# Fitting a nanobody to the active-site face of thioredoxin

Bacterial thioredoxin is a small protein that reduces disulfide bonds using a pair of cysteines. The surface around them is mostly loops and short stretches of helix, with a tryptophan, prolines and other nonpolar residues lying beside charged ones. A binder has to cover such a mixed surface closely while compensating any polar group that it takes away from water.

Target sequence: MANIIEANAATFDDLLTNDLPVVIDFWAPWCGPCRMLSPVVDEIAGELEGKIVVAKCNVDENQDLAMKYGVMSIPTIVMLKGGSEVMRSVGAVPKPKLKGDIEANL

Starting nanobody: DVQLVESGGGLVQPGGSLRLSCAASGFTFGSYIMGWFRQAPGKEREFIGAISPGLGITYYAVSEKGRFTISRDNSKNTLYLQMNSLRPEDTAVYYCAAIDARGGYEFREDNIDYWGQGTLVTVSS

Folding the sequences together gives this model.
Amino acid sequence: MANIIEANAATFDDLLTNDLPVVIDFWAPWCGPCRMLSPVVDEIAGELEGKIVVAKCNVDENQDLAMKYGVMSIPTIVMLKGGSEVMRSVGAVPKPKLKGDIEANL
Amino acid sequence: DVQLVESGGGLVQPGGSLRLSCAASGFTFGSYIMGWFRQAPGKEREFIGAISPGLGITYYAVSEKGRFTISRDNSKNTLYLQMNSLRPEDTAVYYCAAIDARGGYEFREDNIDYWGQGTLVTVSS
């Protein structure tokens, strides 16, 4: 099982300085589509283990981080390389589309 | 006394637009996730979308294709639904709904703390 990091103020600097691309899932407990997308993210994390770092960010607990990345709707997936955004995916999308978008930016 | 009162419904031509409002009272509006449901004749009530109290972060039903926009004005304790490119299939009673954000529950019909009475939207060709 791939290790999914909780993205928050305590962990975020380590995510920004990571040598691997970082994929962040912005979500909230009240968001049904986020709950549907979450297992898709888990599967991709396992399939791309060693190629990406996957984190999840609860926007209710981390409003400053949601604001920093301009997250206006959820679910939103943001991909970082060297601390810079290279891709984002908004909404609950099918696994092949999300995984393909991530792989295109490895 | 908690009240959610929807307004702005009515008759509109296909392709038209309407803006619904939901005036809220009797609870701390800024602590609640607000959202919209609708019920077409003979169908189950369906979720449209919801908006968080803090930053106004939204999510929409997977079936929603970007024709509807949810917003809120915390200074007026009012929730809005902007509906564009309306179709006859959008004919329904539209309901405002609220759930306490602090509970961590999914915004689903079964979890809603407060419901409005509904406003009828008719899209007639």
């Amino acid at each position: 099982m791939a290790n999914i990091i909780e993205a928050n103020a305590a962990t975020f600097d380590d995510l920004l300085t990571n040598d691997l691309p970082v994929v962040i899932d912005f979500w909230a407990p009240w968001c049904g589509p986020c709950r549907m997308l979450s297992p898709v993210v888990d599967e991709i994390a396992g399939e791309l283990e060693g190629k990406i770092v996957v984190a999840k960010c609860n926007v209710d607990e981390n409003q400053d981080l949601a604001m920093k990345y301009g997250v206006m709707s959820i679910p939103t997936i943001v991909m970082l390389k060297g601390g810079s955004e290279v891709m984002r995916s908004v909404g609950a999308v099918p696994k092949p589309k999300l995984k393909g978008d991530i792989e295109a930016n490895l | 006394d908690v009240q959610l009162v929807e307004s702005g419904g009515g008759l509109v031509q296909p392709g038209g637009s309407l803006r619904l409002s939901c005036a809220a009272s009797g609870f701390t509006f800024g602590s609640y996730i607000m959202g919209w449901f609708r019920q077409a004749p003979g169908k189950e009530r369906e979720f449209i979308g919801a908006i968080s109290p803090g930053l106004g972060i939204t999510y929409y039903a997977v079936s929603e294709k970007g024709r509807f926009t949810i917003s809120r004005d915390n200074s007026k304790n009012t929730l809005y639904l902007q509906m564009n490119s309306l179709r006859p299939e959008d004919t329904a009673v539209y309901y405002c709904a609220a759930i306490d954000a602090r509970g961590g529950y999914e915004f689903r019909e079964d979890n809603i703390d407060y419901w409005g009475q509904g406003t009828l939207v008719t899209v007639s060709s």

Every structure and binding outcome described here is computed rather than measured. Residues are numbered sequentially along each chain, not by an antibody scheme, and CDR1, CDR2 and CDR3 are the nanobody's binding loops. Each trial applies one or more swaps to the baseline, the best design so far. The first baseline is the starting nanobody, which cannot be placed reliably on the target.

## Trial 1: Isoleucine 33 to valine

Swapping isoleucine 33 to valine in CDR1 improves predicted binding, and the variant becomes the baseline. Val33 rests against the target's Trp30. Both side chains are nonpolar and branch next to the backbone, but valine is a carbon shorter and may leave more room for the broad indole ring. That remains an inference, since there is no dependable starting pose for comparison.

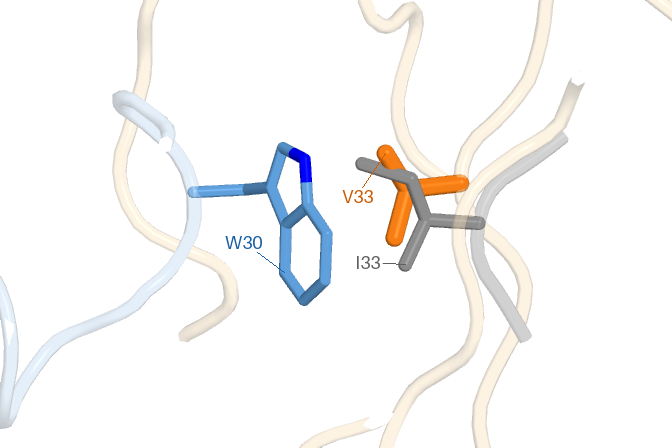
Isoleucine 33 to valine beside target Trp30, with the old side chain in gray, the new one in orange and the target in blue. In every panel, a dashed line is a polar contact in that particular model; the discussion ignores those that don't recur across predictions.

## Trial 2: Alanine 101 to leucine

With alanine 101 changed to leucine in CDR3, the design ranks far higher, and the swap is kept. Ala101 has no lasting contact with the target, whereas Leu101 reaches target Asp60. Leucine cannot pair with a charge, so its contribution is presumably to fill space. Elsewhere, binder Tyr59 gains a hydrogen bond to the backbone of target Gly32, which suggests that the wider interface settles differently.

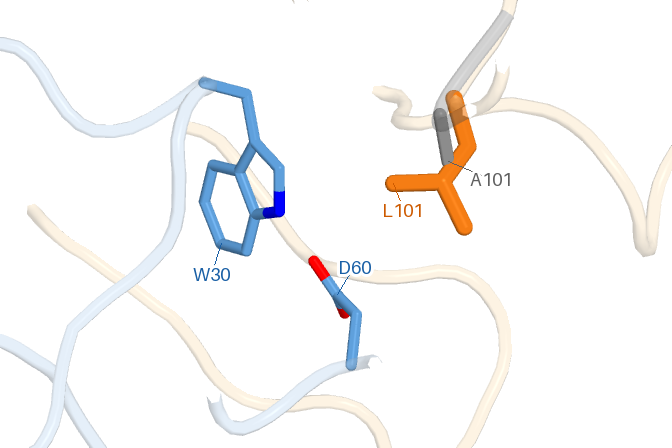
Alanine 101 to leucine, with target Trp30 and Asp60.

## Trial 3: Glycine 104 to lysine

Changing glycine 104 to lysine in CDR3 reduces predicted binding, so the baseline stands. The backbone of Gly104 hydrogen-bonds to target Arg35. Lys104 keeps that bond and adds packing against target Pro29, so the contacts alone do not explain the decline. The loop may need glycine's conformational freedom, or a positive charge may be unwelcome near the arginine.

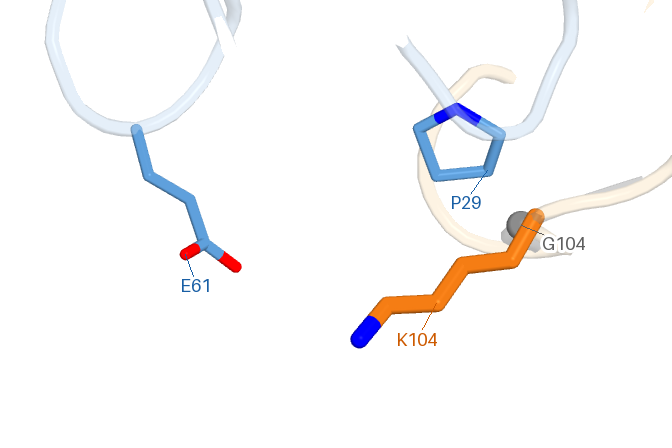
Glycine 104 to lysine, with target Pro29 and Glu61.

## Trial 4: Phenylalanine 107 to tryptophan

The swap of phenylalanine 107 to tryptophan in CDR3 ranks far worse and is dropped. Phe107 both packs against target Trp30 and forms a backbone-to-backbone hydrogen bond with it. With Trp107, the nanobody has no reliable placement. The larger ring probably cannot fit while the backbones stay close enough to bond.

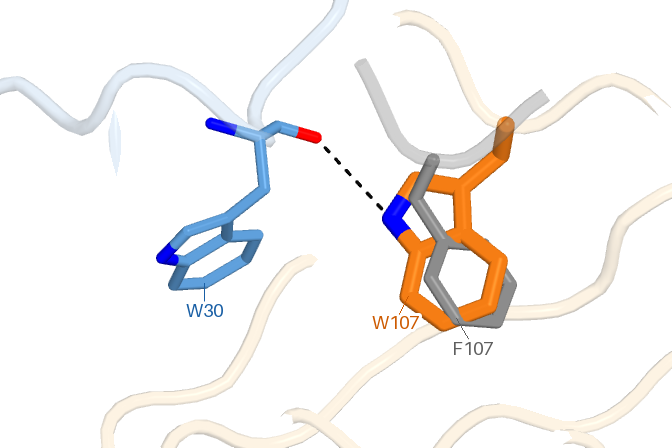
Phenylalanine 107 to tryptophan, next to target Trp30.

## Trial 5: Tyrosine 105 to serine and glutamate 106 to aspartate

Computed binding goes down when tyrosine 105 to serine is paired with glutamate 106 to aspartate, and neither CDR3 swap is kept. Ser105, like the tyrosine, only grazes target Pro29, Trp30 and Arg35. Glu106 lies against target Gly32 and Arg35, while the shorter Asp106 instead hydrogen-bonds to the Gly32 backbone. Binder Tyr59 loses its own bond to that backbone. Aspartate may lack the reach to engage the arginine, although the effects of the two swaps cannot be separated.

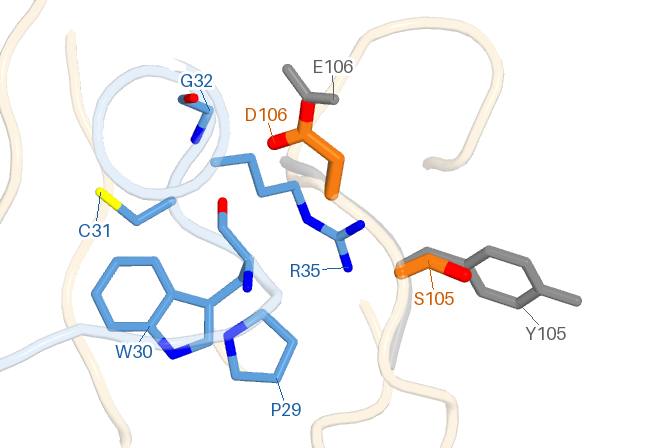
Tyrosine 105 to serine and glutamate 106 to aspartate, with target Pro29, Trp30, Cys31, Gly32 and Arg35.

## Trial 6: Isoleucine 51 to lysine and isoleucine 57 to methionine

Together, isoleucine 51 to lysine and isoleucine 57 to methionine in CDR2 rank far lower, leaving the baseline as it is. Ile57 sits against target Val59, Met72, Ser73 and Ile74, a largely nonpolar patch, while Ile51 has no consistent target contact. The variant yields no trustworthy pose. Lysine might disturb the nanobody's own packing, or methionine might fit the patch poorly, and this trial cannot tell which.

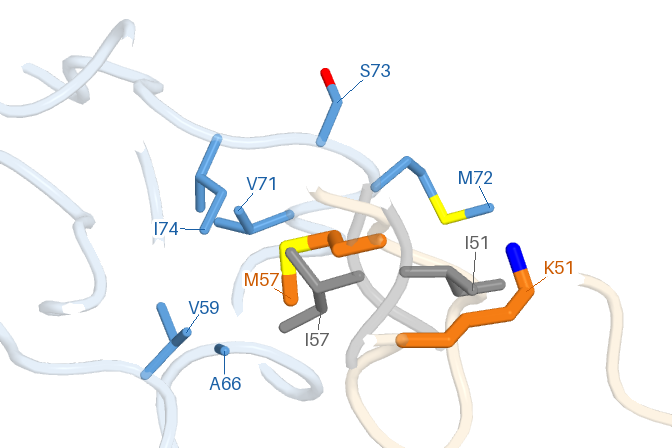
Isoleucine 51 to lysine and isoleucine 57 to methionine, with target residues including Val59, Met72, Ser73 and Ile74.

## Trial 7: Phenylalanine 107 to glycine

Swapping phenylalanine 107 to glycine sharply reduces predicted binding, and phenylalanine stays. Glycine removes the ring that lies against target Trp30, and the complex is no longer predicted with confidence. Glycine could in principle still make the backbone hydrogen bond, so the side chain seems to matter in its own right. Taken with the tryptophan result, this suggests a space suited to a ring of phenylalanine's size.

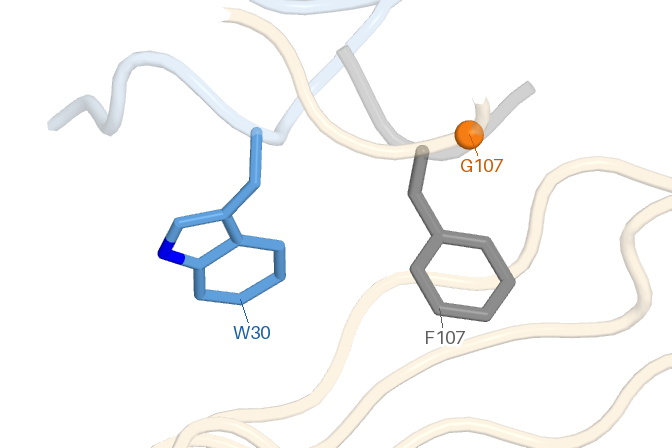
Phenylalanine 107 to glycine, next to target Trp30.

## Trial 8: Glycine 104 to leucine

The design ranks far worse with glycine 104 changed to leucine, and the swap is discarded. The baseline's backbone bond to target Arg35 gives way to an uncertain pose. Since both charged lysine and neutral leucine do worse here, charge cannot be the whole explanation. More likely, this part of CDR3 needs a flexible backbone or has little room for a bulky side chain.

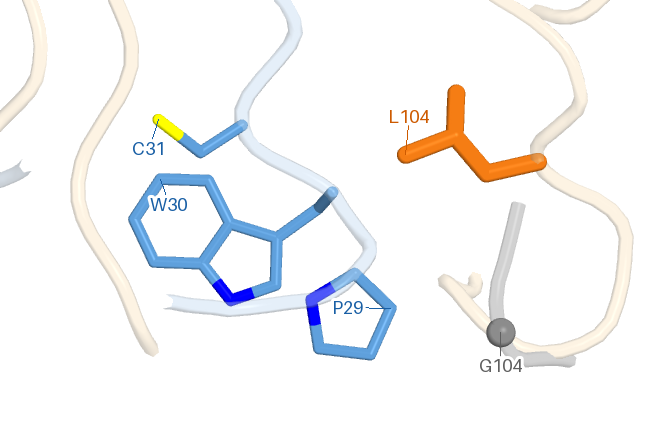
Glycine 104 to leucine, with the variant laid onto the earlier design's pose beside target Pro29, Trp30 and Cys31.

## Trial 9: Alanine 50 to aspartate

Changing alanine 50 to aspartate in CDR2 makes the modelled interaction much weaker, so alanine is retained. Either residue touches target Trp30, but with aspartate, binder Tyr59 loses its packing against target Trp30 and Cys31 and its hydrogen bond to the Gly32 backbone. Taking a carboxylate out of water to lie against a mostly nonpolar ring is costly, and accommodating it may displace neighboring contacts.

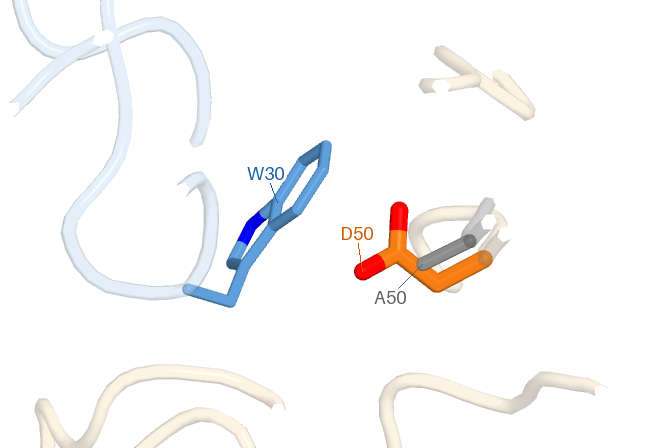
Alanine 50 to aspartate, next to target Trp30.

## Trial 10: Glycine 103 to serine and aspartate 110 to glutamate

Computed binding goes up with glycine 103 to serine and aspartate 110 to glutamate, and both CDR3 swaps enter the baseline. Neither position holds a steady contact with the target before or after, so the contacts do not explain the gain. An effect on the loop's own shape is possible, but neither swap can be credited individually.

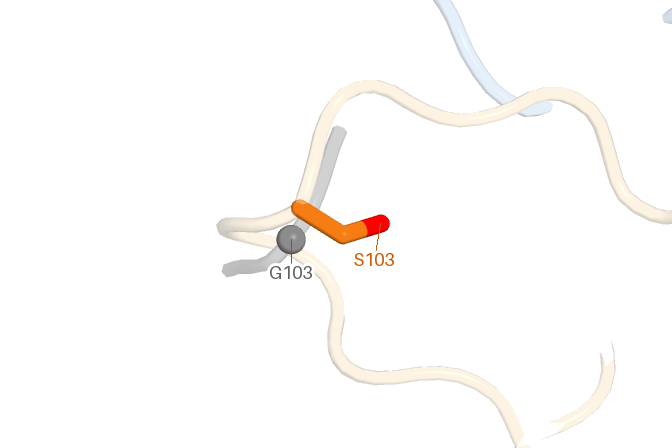
Glycine 103 to serine, with no target residue near enough to be drawn.

## Trial 11: Leucine 55 to methionine

The swap of leucine 55 to methionine in CDR2 ranks far lower and is not carried forward. Leu55 leans on target Gln63 and Met67. Met55 keeps these partners and also reaches Ala66, so no lost contact accounts for the drop. Methionine's more flexible chain may cost more to hold in place. Touching more of the target evidently does not guarantee a higher rank.

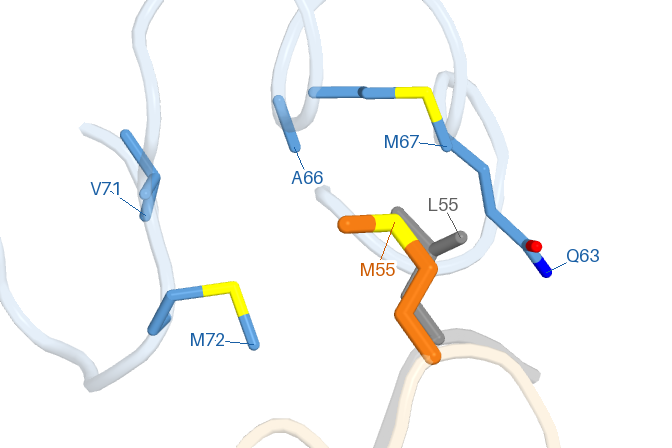
Leucine 55 to methionine, with target Gln63, Ala66, Met67, Val71 and Met72.

## Trial 12: Alanine 50 to valine and serine 52 to lysine

Predicted binding is greatly reduced by alanine 50 to valine combined with serine 52 to lysine, and the baseline is unchanged. Ala50 and Ser52 are small CDR2 residues that both lie against target Trp30. Enlarging them together leaves the nanobody without a convincing position on the target. Crowding around the indole is a reasonable explanation, though either swap could be responsible.

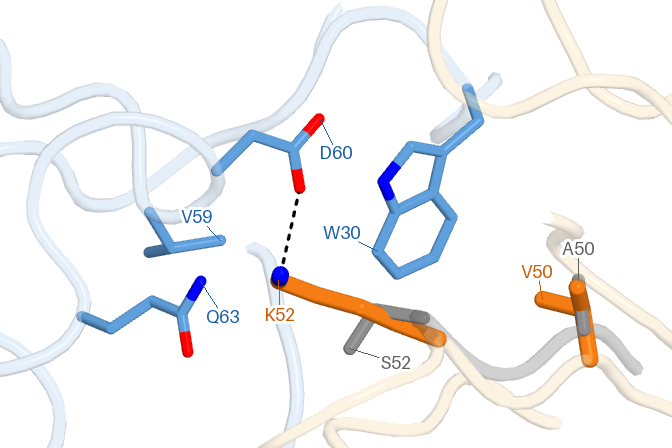
Alanine 50 to valine and serine 52 to lysine, with target Trp30, Val59, Asp60 and Gln63.

## Trial 13: Isoleucine 57 to methionine

Made alone, the swap of isoleucine 57 to methionine ranks far worse and is set aside. Met57 still meets target Val59, Met72 and Ile74, but trades Ser73 for Trp30 and Val71. Next door, binder Thr58 loses its backbone-to-backbone hydrogen bond with target Met72. The longer, unbranched side chain may pull the backbones out of alignment. This swap could therefore have contributed to the result of trial 6, while the effect of Lys51 remains unknown.

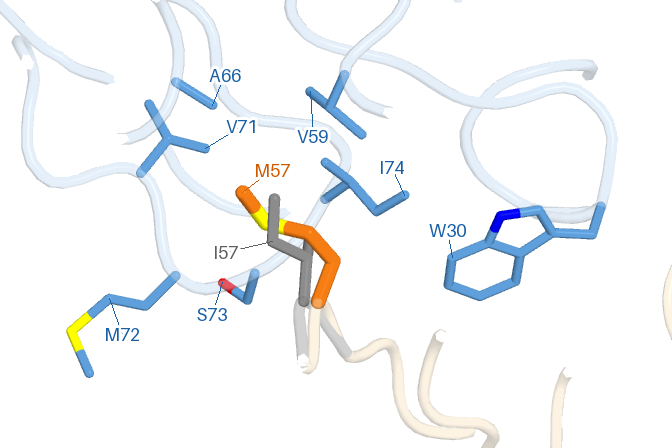
Isoleucine 57 to methionine, with target residues including Trp30, Val59 and Val71 through Ile74.

## Trial 14: Isoleucine 57 to valine

Computed binding goes down steeply when isoleucine 57 is changed to valine, so isoleucine remains. Where Ile57 covers target Val59, Met72, Ser73 and Ile74, the valine variant finds no dependable pose. Valine keeps the branching but may be too short for the patch. The same swap helps at position 33, which shows how much a conservative change depends on its surroundings.

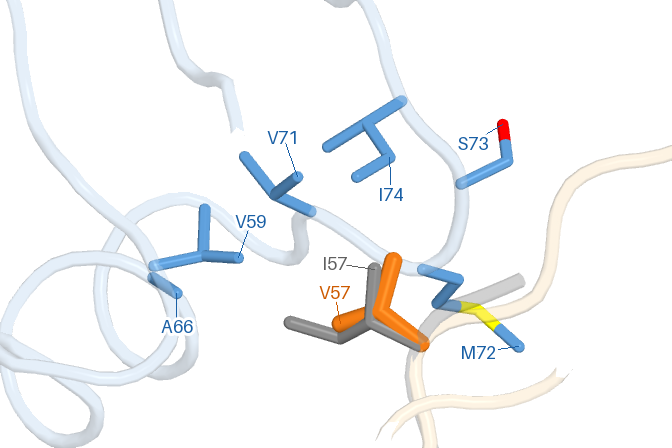
Isoleucine 57 to valine, with the variant laid onto the earlier design's pose near target Val59, Ala66 and Val71 through Ile74.

## Trial 15: Glycine 56 to isoleucine

The modelled interaction gets stronger with glycine 56 changed to isoleucine in CDR2, and this becomes the baseline. Gly56 only brushes target Met72, whereas Ile56 packs against Val59, Ser73 and Ile74.

The neighboring contacts shift too. Binder Ile57 gives up target Val59 but gains backbone-to-backbone hydrogen bonds with Met72 and Ile74. Binder Thr58 now meets target Trp30, and binder Leu55 leaves target Gln63 and Met67. The new nonpolar packing and backbone pairing appear to outweigh these losses.

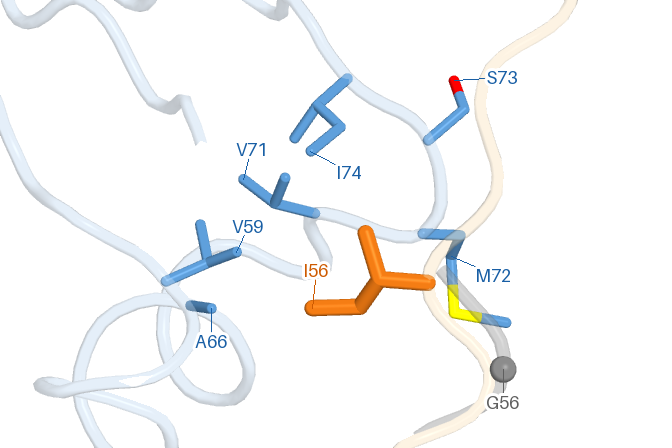
Glycine 56 to isoleucine, with the old binder laid onto the new pose near target Val59, Ala66 and Val71 through Ile74.

## Trial 16: Leucine 101 to phenylalanine

Swapping leucine 101 to phenylalanine ranks far lower, and leucine is kept. In the current baseline, Leu101 makes only glancing contact with target Trp30 and Asp60. Phe101 packs against Asp60, and binder Ile57 gains contact with target Ser73, so the contacts offer no clear cause. A rigid aromatic ring may suit the space beside the carboxylate poorly. Of the residues tried here, the middle-sized one fares best.

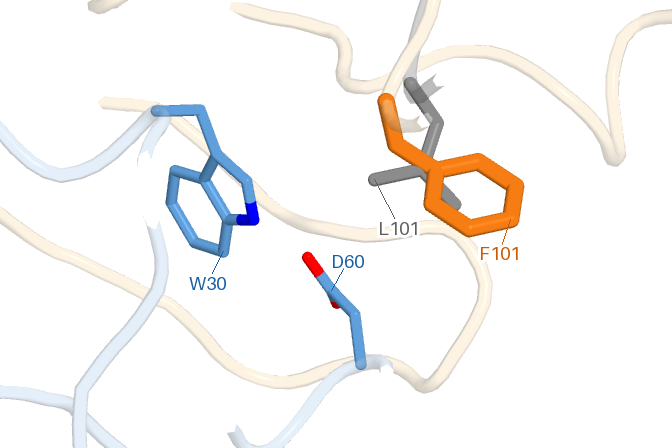
Leucine 101 to phenylalanine, with target Trp30 and Asp60.

## The final design

The best design overall comes from trial 15. It carries isoleucine 33 to valine, glycine 56 to isoleucine, alanine 101 to leucine, glycine 103 to serine and aspartate 110 to glutamate. It ranks far higher than the starting nanobody, and its interface is predicted with confidence.

Final sequence: DVQLVESGGGLVQPGGSLRLSCAASGFTFGSYVMGWFRQAPGKEREFIGAISPGLIITYYAVSEKGRFTISRDNSKNTLYLQMNSLRPEDTAVYYCAAIDLRSGYEFREENIDYWGQGTLVTVSS

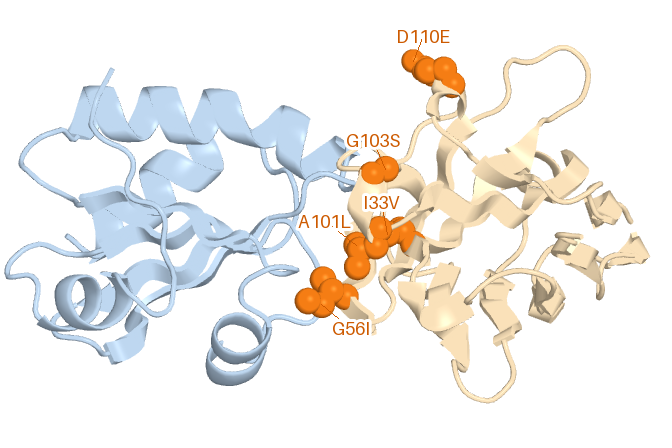
The whole final complex, with the target in pale blue, the binder in pale orange and the side chains that differ from the start as orange spheres.

## What this target wants from a binder

The predictions favor a close fit around target Trp30. The binder supplies compact side chains at Val33, Ala50, Ser52 and Thr58, along with Phe107, which adds a backbone hydrogen bond to its packing. They disfavor aspartate at 50, enlarging 50 and 52 together, and either tryptophan or glycine at 107.

At target Val59 and the loop from Met72 to Ile74, they favor branched nonpolar residues combined with backbone pairing. Binder Ile56 provides packing, while Ile57 and Thr58 hydrogen-bond to the target's backbone. Methionine at 55 or 57 and valine at 57 all rank far lower, though each is tested only with glycine at 56.

Near target Gly32 and Arg35, the predictions favor keeping binder Gly104, whose backbone bonds to the arginine, and Glu106, which forms a salt bridge with it in the final design. Bulky residues at 104 are disfavored, as is shortening 105 and 106 together. At the edge of the interface, leucine is preferred at binder position 101, and Ser103 with Glu110 helps as a pair without steady target contact. Throughout, the predictions favor side chains sized to their place, and an added contact is not reason enough to keep a swap.